# A nanobody against Hydra TNF receptor-associated factor 6-A-like

The target is TNF receptor-associated factor 6-A-like from Hydra vulgaris, possibly just one domain of the full protein.

Target sequence: MESLDAEKFGGFDVHFLQELSDDHECPICKLALRKPILTKCGHRLCLSCSEEMRKRKNGVLVCPLDNTNLKPEQTFRDKAIERAVLQLKVKCNNFLKSCQWTGELKRIDV

The binder is a 112-residue nanobody, numbered sequentially rather than by an antibody scheme.

Starting design: EVQLVESGGGLVQAGGSLRLSCVASGITSSLPLMAWYRQPPGNERDWVATIYDDFTIYADSVKGRFTVSRDNAKNTLYLQMNSLEPEDTATYYCWDTTRKIWGQGTLVTVSS

The site on the target comprises loop residues Phe9, Asp13, Pro27 to Leu31, Val62 to Leu65 and Asn67, along with helical residues Glu52, Met53, Arg56 and Lys57. All structures and outcomes here are computed predictions, and none is confirmed by experiment. Each trial modifies the baseline, the best design so far. The starting design has no reliable placement on the target.

## The binder's CDR2 and CDR3

The first trial, Phe55His in CDR2, decreases predicted affinity. Histidine is a smaller, more polar ring, but neither version docks convincingly, so there are no contacts to explain the difference. Phe55 stays.

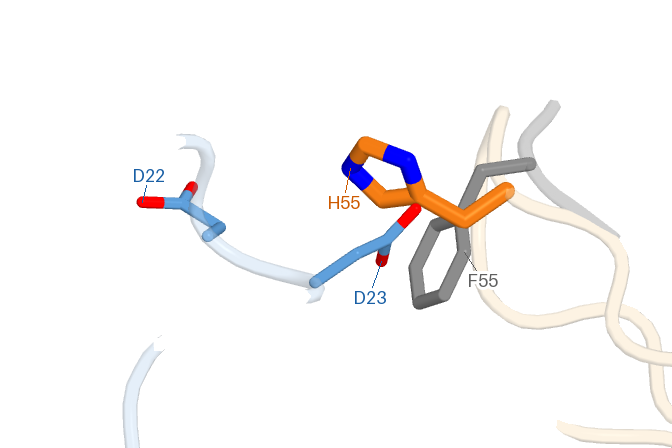
Phe55His near target Asp22 and Asp23, with the old binder overlaid on the new pose, the old side chain gray, the new one orange and target residues blue. The close-ups each come from a single predicted structure, whose polar contacts are dashed; some don't hold up in repeat predictions, and the text doesn't count them.

With Thr97Asp in CDR3, predicted affinity increases. A defined complex now emerges, in which Asp97 forms a salt bridge with target Lys30. That charge pair, which threonine cannot make, plausibly fixes the nanobody's orientation. This becomes the baseline.

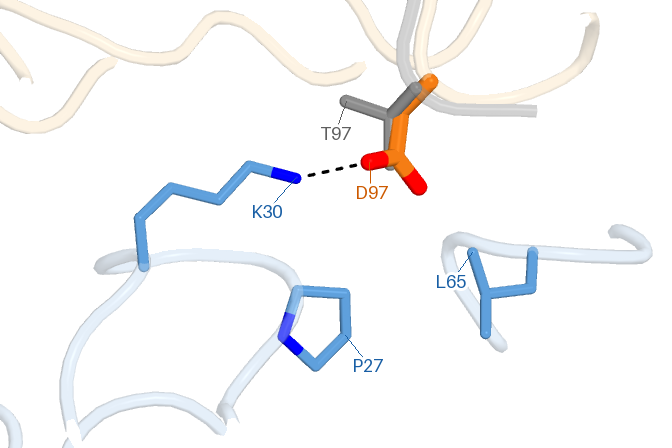
Thr97Asp near target Pro27, Lys30 and Leu65, with the old binder overlaid on the new pose.

Ile57Val in CDR2 outperforms that baseline in silico and is kept. Valine lies against target Phe9, Ile28 and Cys29, just as isoleucine did, while binder Tyr52 loses a hydrogen bond to the target's Val62 backbone. The contacts do not account for the gain, though a side chain one carbon shorter may fit more easily.

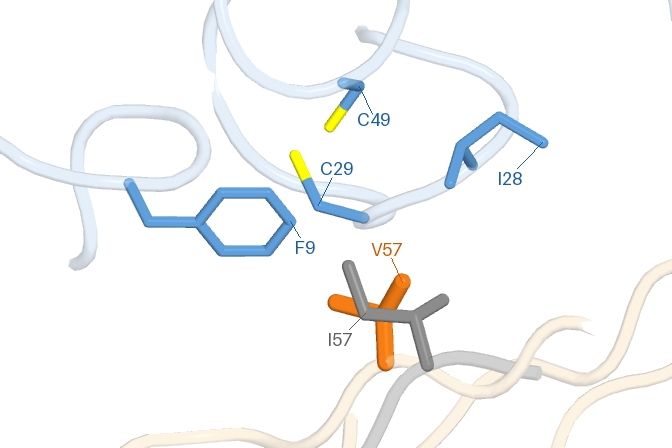
Ile57Val beside target Phe9, Ile28, Cys29 and Cys49.

## Around the target's Ile28 and Pro64

Thr50Ile, also in CDR2, sharply decreases predicted affinity. Thr50 both packs against target Ile28 and hydrogen-bonds to its backbone, whereas the variant has no dependable pose. Isoleucine keeps the branched shape but adds bulk and lacks the hydroxyl, so it may leave that backbone group without a partner.

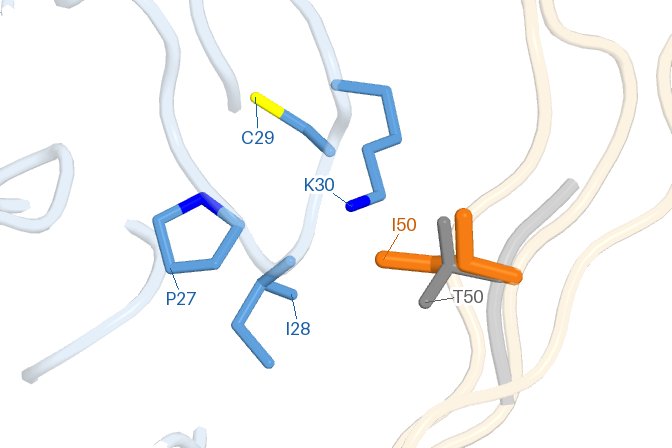
Thr50Ile overlaid on the earlier pose, beside target Pro27 to Lys30.

Tyr52Arg underperforms badly in silico. The tyrosine rests on target Met53 and Pro64, and with arginine the docking becomes uncertain. A flexible, charged chain is probably a poor replacement for a flat ring on these nonpolar surfaces.

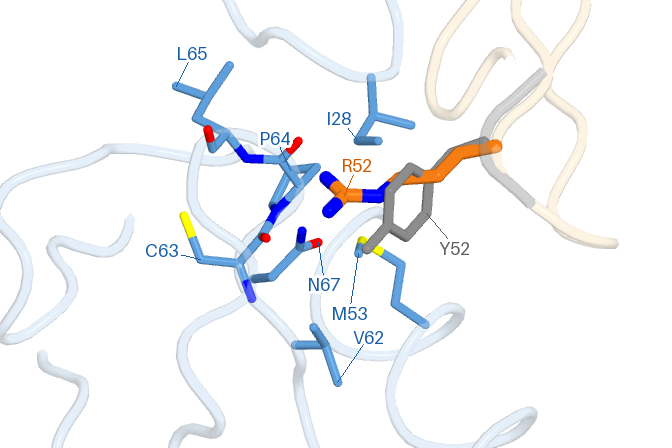
Tyr52Arg overlaid on the earlier pose, among target Ile28, Met53, Val62 and Pro64.

In CDR1, Leu33Ile lowers predicted affinity. Leucine brushes target Pro27, Ile28, Pro64 and Leu65, while isoleucine settles onto Pro64 alone. Moving the branch toward the backbone may trade a useful spread of light contacts for a firmer local one. Leucine remains.

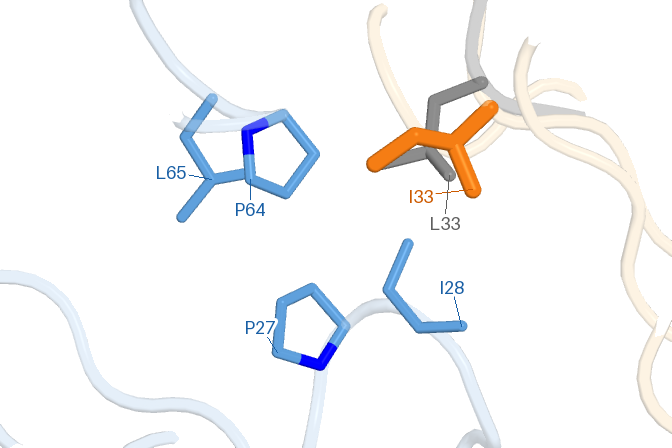
Leu33Ile beside target Pro27, Ile28, Pro64 and Leu65.

Val57Phe brings a large decrease in predicted affinity. Valine's packing against target Phe9, Ile28 and Cys29 gives way to a complex that cannot be placed reliably. Valine, isoleucine and phenylalanine fare progressively worse as they grow, which suggests limited room here.

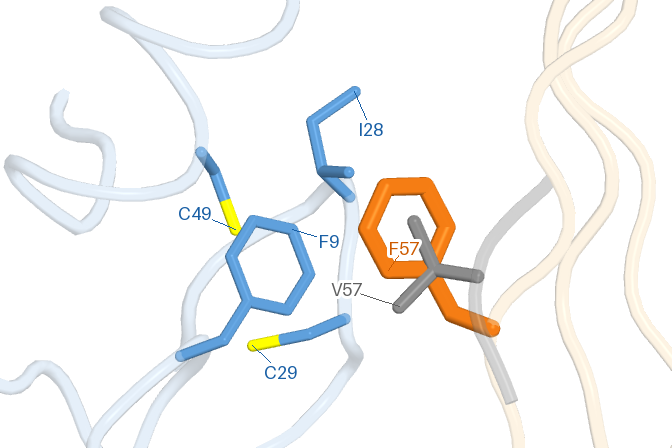
Val57Phe with target Phe9, Ile28, Cys29 and Cys49.

Tyr52Ser falls far below the baseline in silico. Serine retains a hydroxyl but is too short to cover target Met53 and Pro64 as tyrosine does, and no clear binding mode survives. Taken with the arginine result, this points to the ring as the important feature.

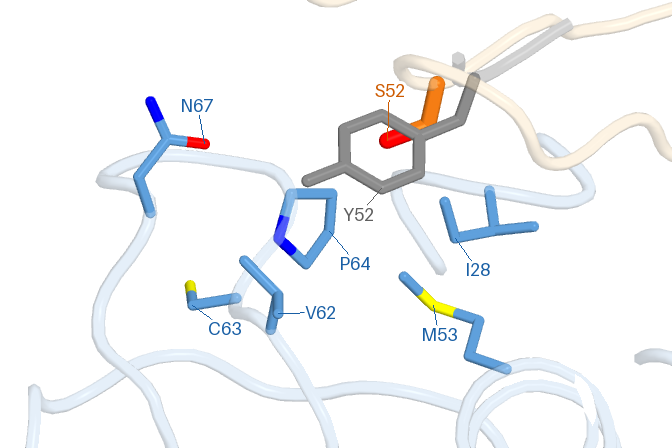
Tyr52Ser with target Ile28, Met53, Val62 and Pro64.

## The target's helix and Lys30

Phe55Leu increases predicted affinity and is carried forward. Phenylalanine lay against target Ile28, Glu52, Met53 and Arg56, while leucine keeps only Arg56. Next door, however, the backbone of binder Asp54 gains a hydrogen bond to that arginine. The smaller hydrophobic side chain may let CDR2 sit better against the helix, despite touching less of it.

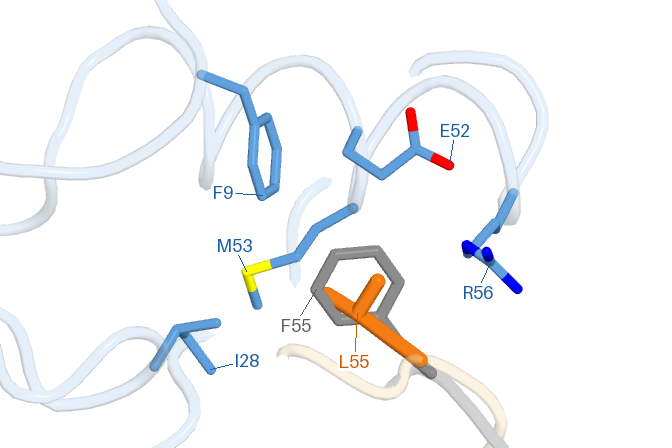
Phe55Leu beside target Ile28, Glu52, Met53 and Arg56.

Predicted affinity decreases steeply with Asp97Asn. The salt bridge to target Lys30 is replaced by glancing contacts with Pro27, Lys30 and Leu65. Binder Leu33 gains packing on target Pro27, but the hydrogen bond from binder Asp54 to target Arg56 disappears. Because asparagine is nearly the same shape as aspartate, this is good evidence that the negative charge matters.

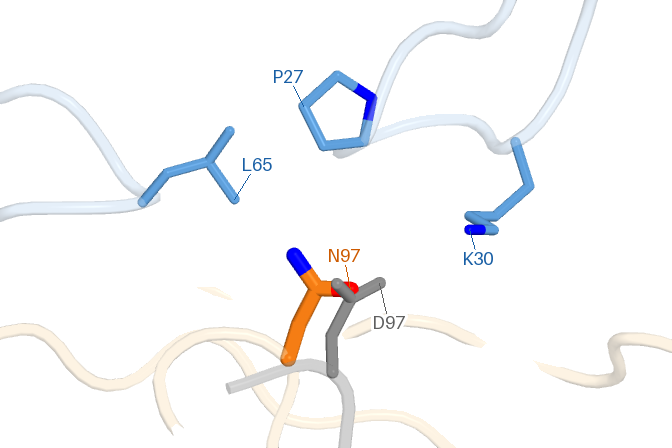
Asp97Asn beside target Pro27, Lys30 and Leu65.

## The hydrophobic center and its borders

Leu33Glu and Tyr52Lys together underperform by a wide margin in silico. In the current baseline, Leu33 grazes the target's loops, while Tyr52 packs against target Ile28, Met53 and Pro64 and again hydrogen-bonds to the Val62 backbone. The variant lacks a credible pose. Both substitutions put charge on a largely nonpolar patch, and their effects cannot be separated.

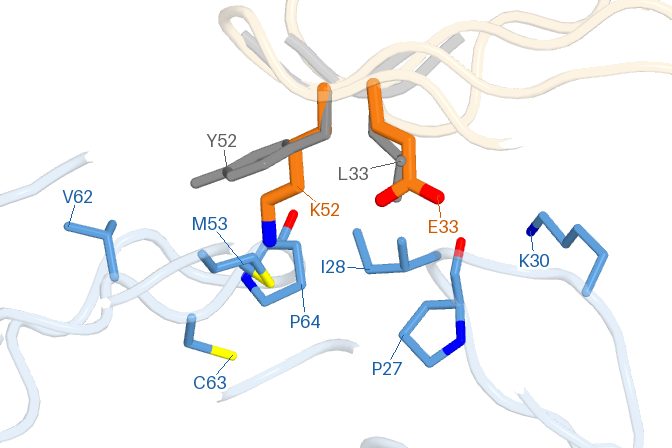
Leu33Glu and Tyr52Lys overlaid on the earlier pose, near target Pro27, Ile28, Met53 and Pro64.

Pairing Tyr52Gly with Asp97Tyr greatly decreases predicted affinity, and the docking is again unresolved. Glycine removes the ring that covers target Ile28, Met53 and Pro64, while tyrosine at 97 removes the charge that pairs with target Lys30. Given the earlier substitutions at these positions, either loss could be enough.

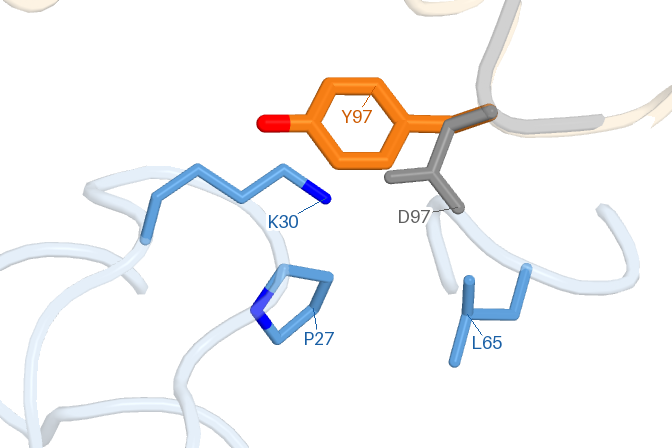
Asp97Tyr from the paired substitution, overlaid on the earlier pose near target Pro27, Lys30 and Leu65.

The combination of Leu33Trp and Val57Phe does much worse than the baseline in silico. Large rings replace leucine's light contacts with the target's loops and valine's packing, now on target Phe9 and Cys29, leaving no trustworthy pose. Crowding is a likely cause, but Val57Phe was already damaging alone, so we learn little about tryptophan.

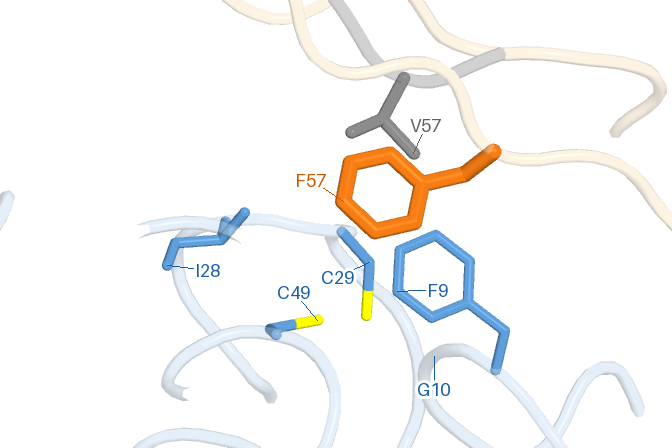
Val57Phe from the paired substitution, with target Phe9, Gly10, Ile28 and Cys29.

Leu55Lys markedly decreases predicted affinity. Leucine packs against target Arg56, whereas the lysine variant finds no settled position. A positive charge brought up to that arginine may be repelled, even with target Glu52 nearby.

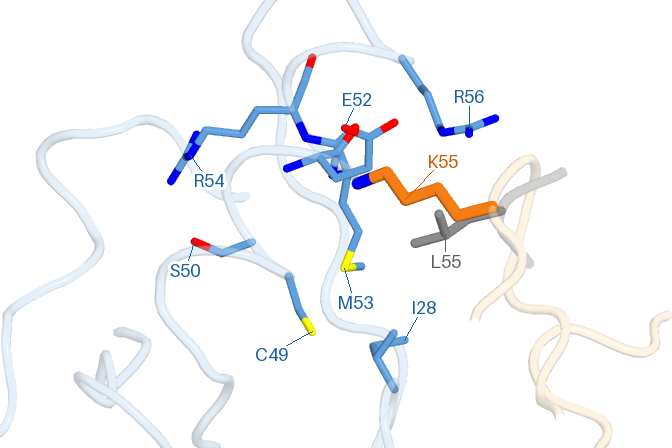
Leu55Lys overlaid on the earlier pose, beside target Glu52, Met53 and Arg56.

## The loops flanking the target's Ile28

Pro32Arg in CDR1 with Thr98Ile in CDR3 outperforms the baseline in silico, and both are kept. Neither original residue touched the target consistently. Now Arg32 hydrogen-bonds to target Asn67 and Ile98 packs against target Leu65. A long polar chain meeting an amide and a hydrophobic chain meeting a leucine are both sensible matches, but the gain can only be assigned to the pair.

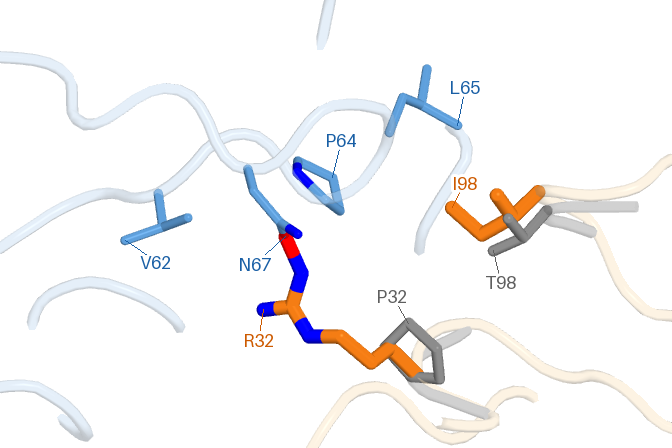
Pro32Arg and Thr98Ile beside target Val62, Pro64, Leu65 and Asn67.

Thr50Leu with Leu55Arg produces a large drop in predicted affinity. The baseline has Thr50 hydrogen-bonded to the target's Ile28 backbone and Leu55 against target Glu52 and Arg56, while the variant cannot be docked with confidence. Losing the hydroxyl at 50 and adding positive charge at 55 each echo an earlier setback, so both may contribute.

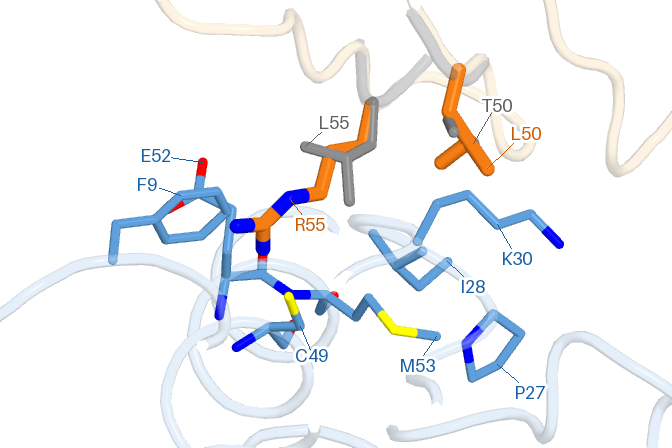
Thr50Leu and Leu55Arg overlaid on the earlier pose, near target Ile28, Lys30, Glu52 and Met53.

Asp97Tyr, this time alone, strongly underperforms in silico. The salt bridge to target Lys30 goes, and so does any well-defined pose. Even with Arg32 and Ile98 present, a neutral ring apparently cannot stand in for the carboxylate.

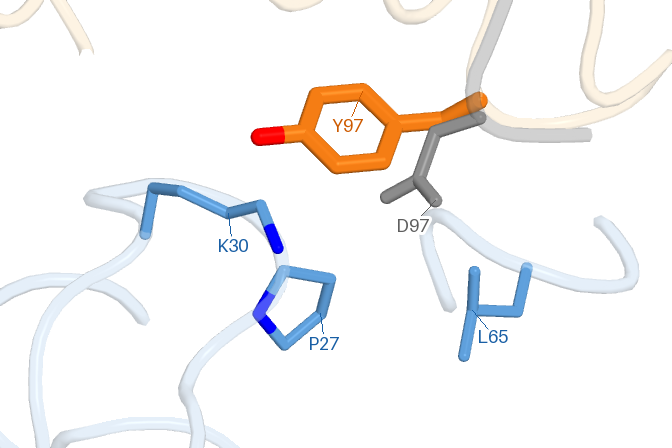
Asp97Tyr with target Pro27, Lys30 and Leu65.

Trp95Glu in CDR3 decreases predicted affinity. Tryptophan only skims target Lys30, whereas glutamate forms a salt bridge with it, and binder Tyr52 regains the hydrogen bond to the target's Val62 backbone that this baseline lacks. These contacts do not explain the decline. Perhaps Asp97 already satisfies the lysine, or the tryptophan supports the binder's own structure. Trp95 stays.

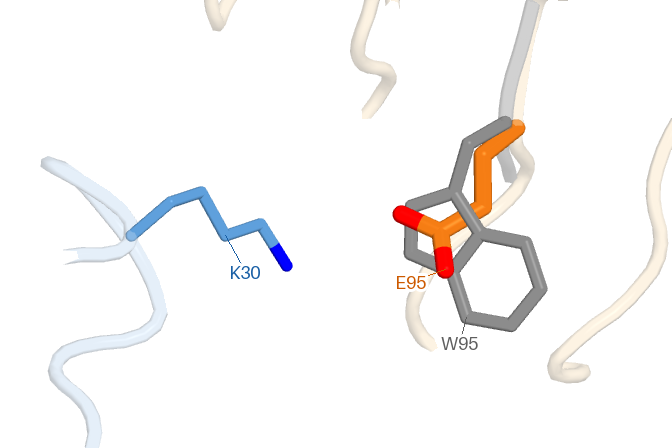
Trp95Glu beside target Lys30.

With Thr50Asp, predicted affinity decreases substantially. Threonine's packing and backbone hydrogen bond at target Ile28 give way to an uncertain placement. Aspartate is polar, but it lacks the methyl and cannot donate a hydrogen bond when charged. As isoleucine also fared poorly, the position seems to need threonine's mix of polar and nonpolar character.

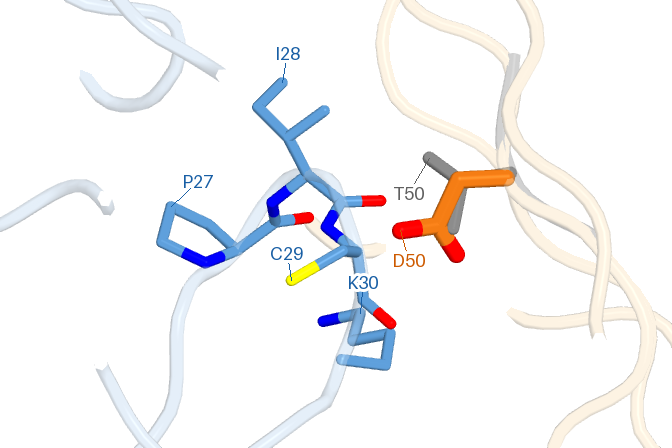
Thr50Asp overlaid on the earlier pose, beside target Pro27 to Lys30.

## The interface as a whole

The best design carries Pro32Arg, Phe55Leu, Ile57Val, Thr97Asp and Thr98Ile. It far outperforms the starting nanobody in silico, although the modelled interface is only moderately certain.

Final design: EVQLVESGGGLVQAGGSLRLSCVASGITSSLRLMAWYRQPPGNERDWVATIYDDLTVYADSVKGRFTVSRDNAKNTLYLQMNSLEPEDTATYYCWDDIRKIWGQGTLVTVSS

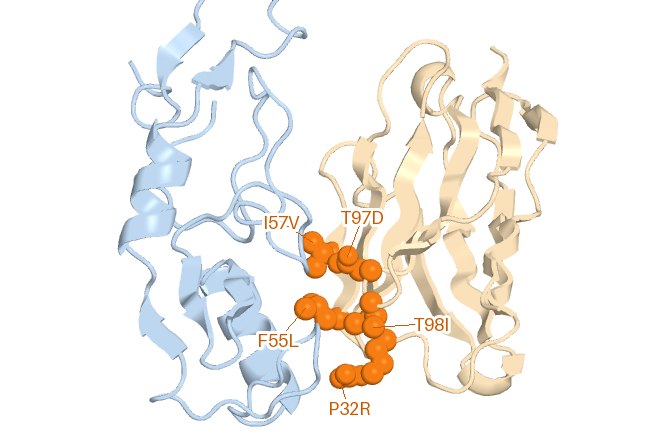
The final complex, with the target pale blue, the binder pale orange and side chains that differ from the start as orange spheres.

The predictions favor a binder that pairs with the target's Lys30 and fits closely over its nonpolar loops. That means aspartate at binder position 97 for the salt bridge, threonine at 50 for the backbone and side chain of target Ile28, and tyrosine at 52 across target Ile28, Met53 and Pro64. Modest aliphatic residues suit the surroundings: binder Leu33 on target Pro64, Leu55 on Glu52 and Arg56, and Val57 on Phe9 and Cys29. At the edge, binder Arg32 and Ile98 are favored as a pair, reaching target Asn67 and Leu65.

Other modelled contacts go untested. Binder Trp47, in the framework, lies on target Cys29, Lys30 and Leu31, binder Asp53 forms a salt bridge with target Lys57, and the backbone of binder Asp54 hydrogen-bonds to target Arg56. Binder Asp60 sits close to target Asp13, a possible repulsion.

The predictions disfavor neutralizing binder position 97, replacing Thr50, removing the ring at 52, enlarging 57, placing positive charge at 55, or swapping Trp95 for another acid aimed at target Lys30. On this surface, the fit of each side chain appears to matter more than simply adding contacts.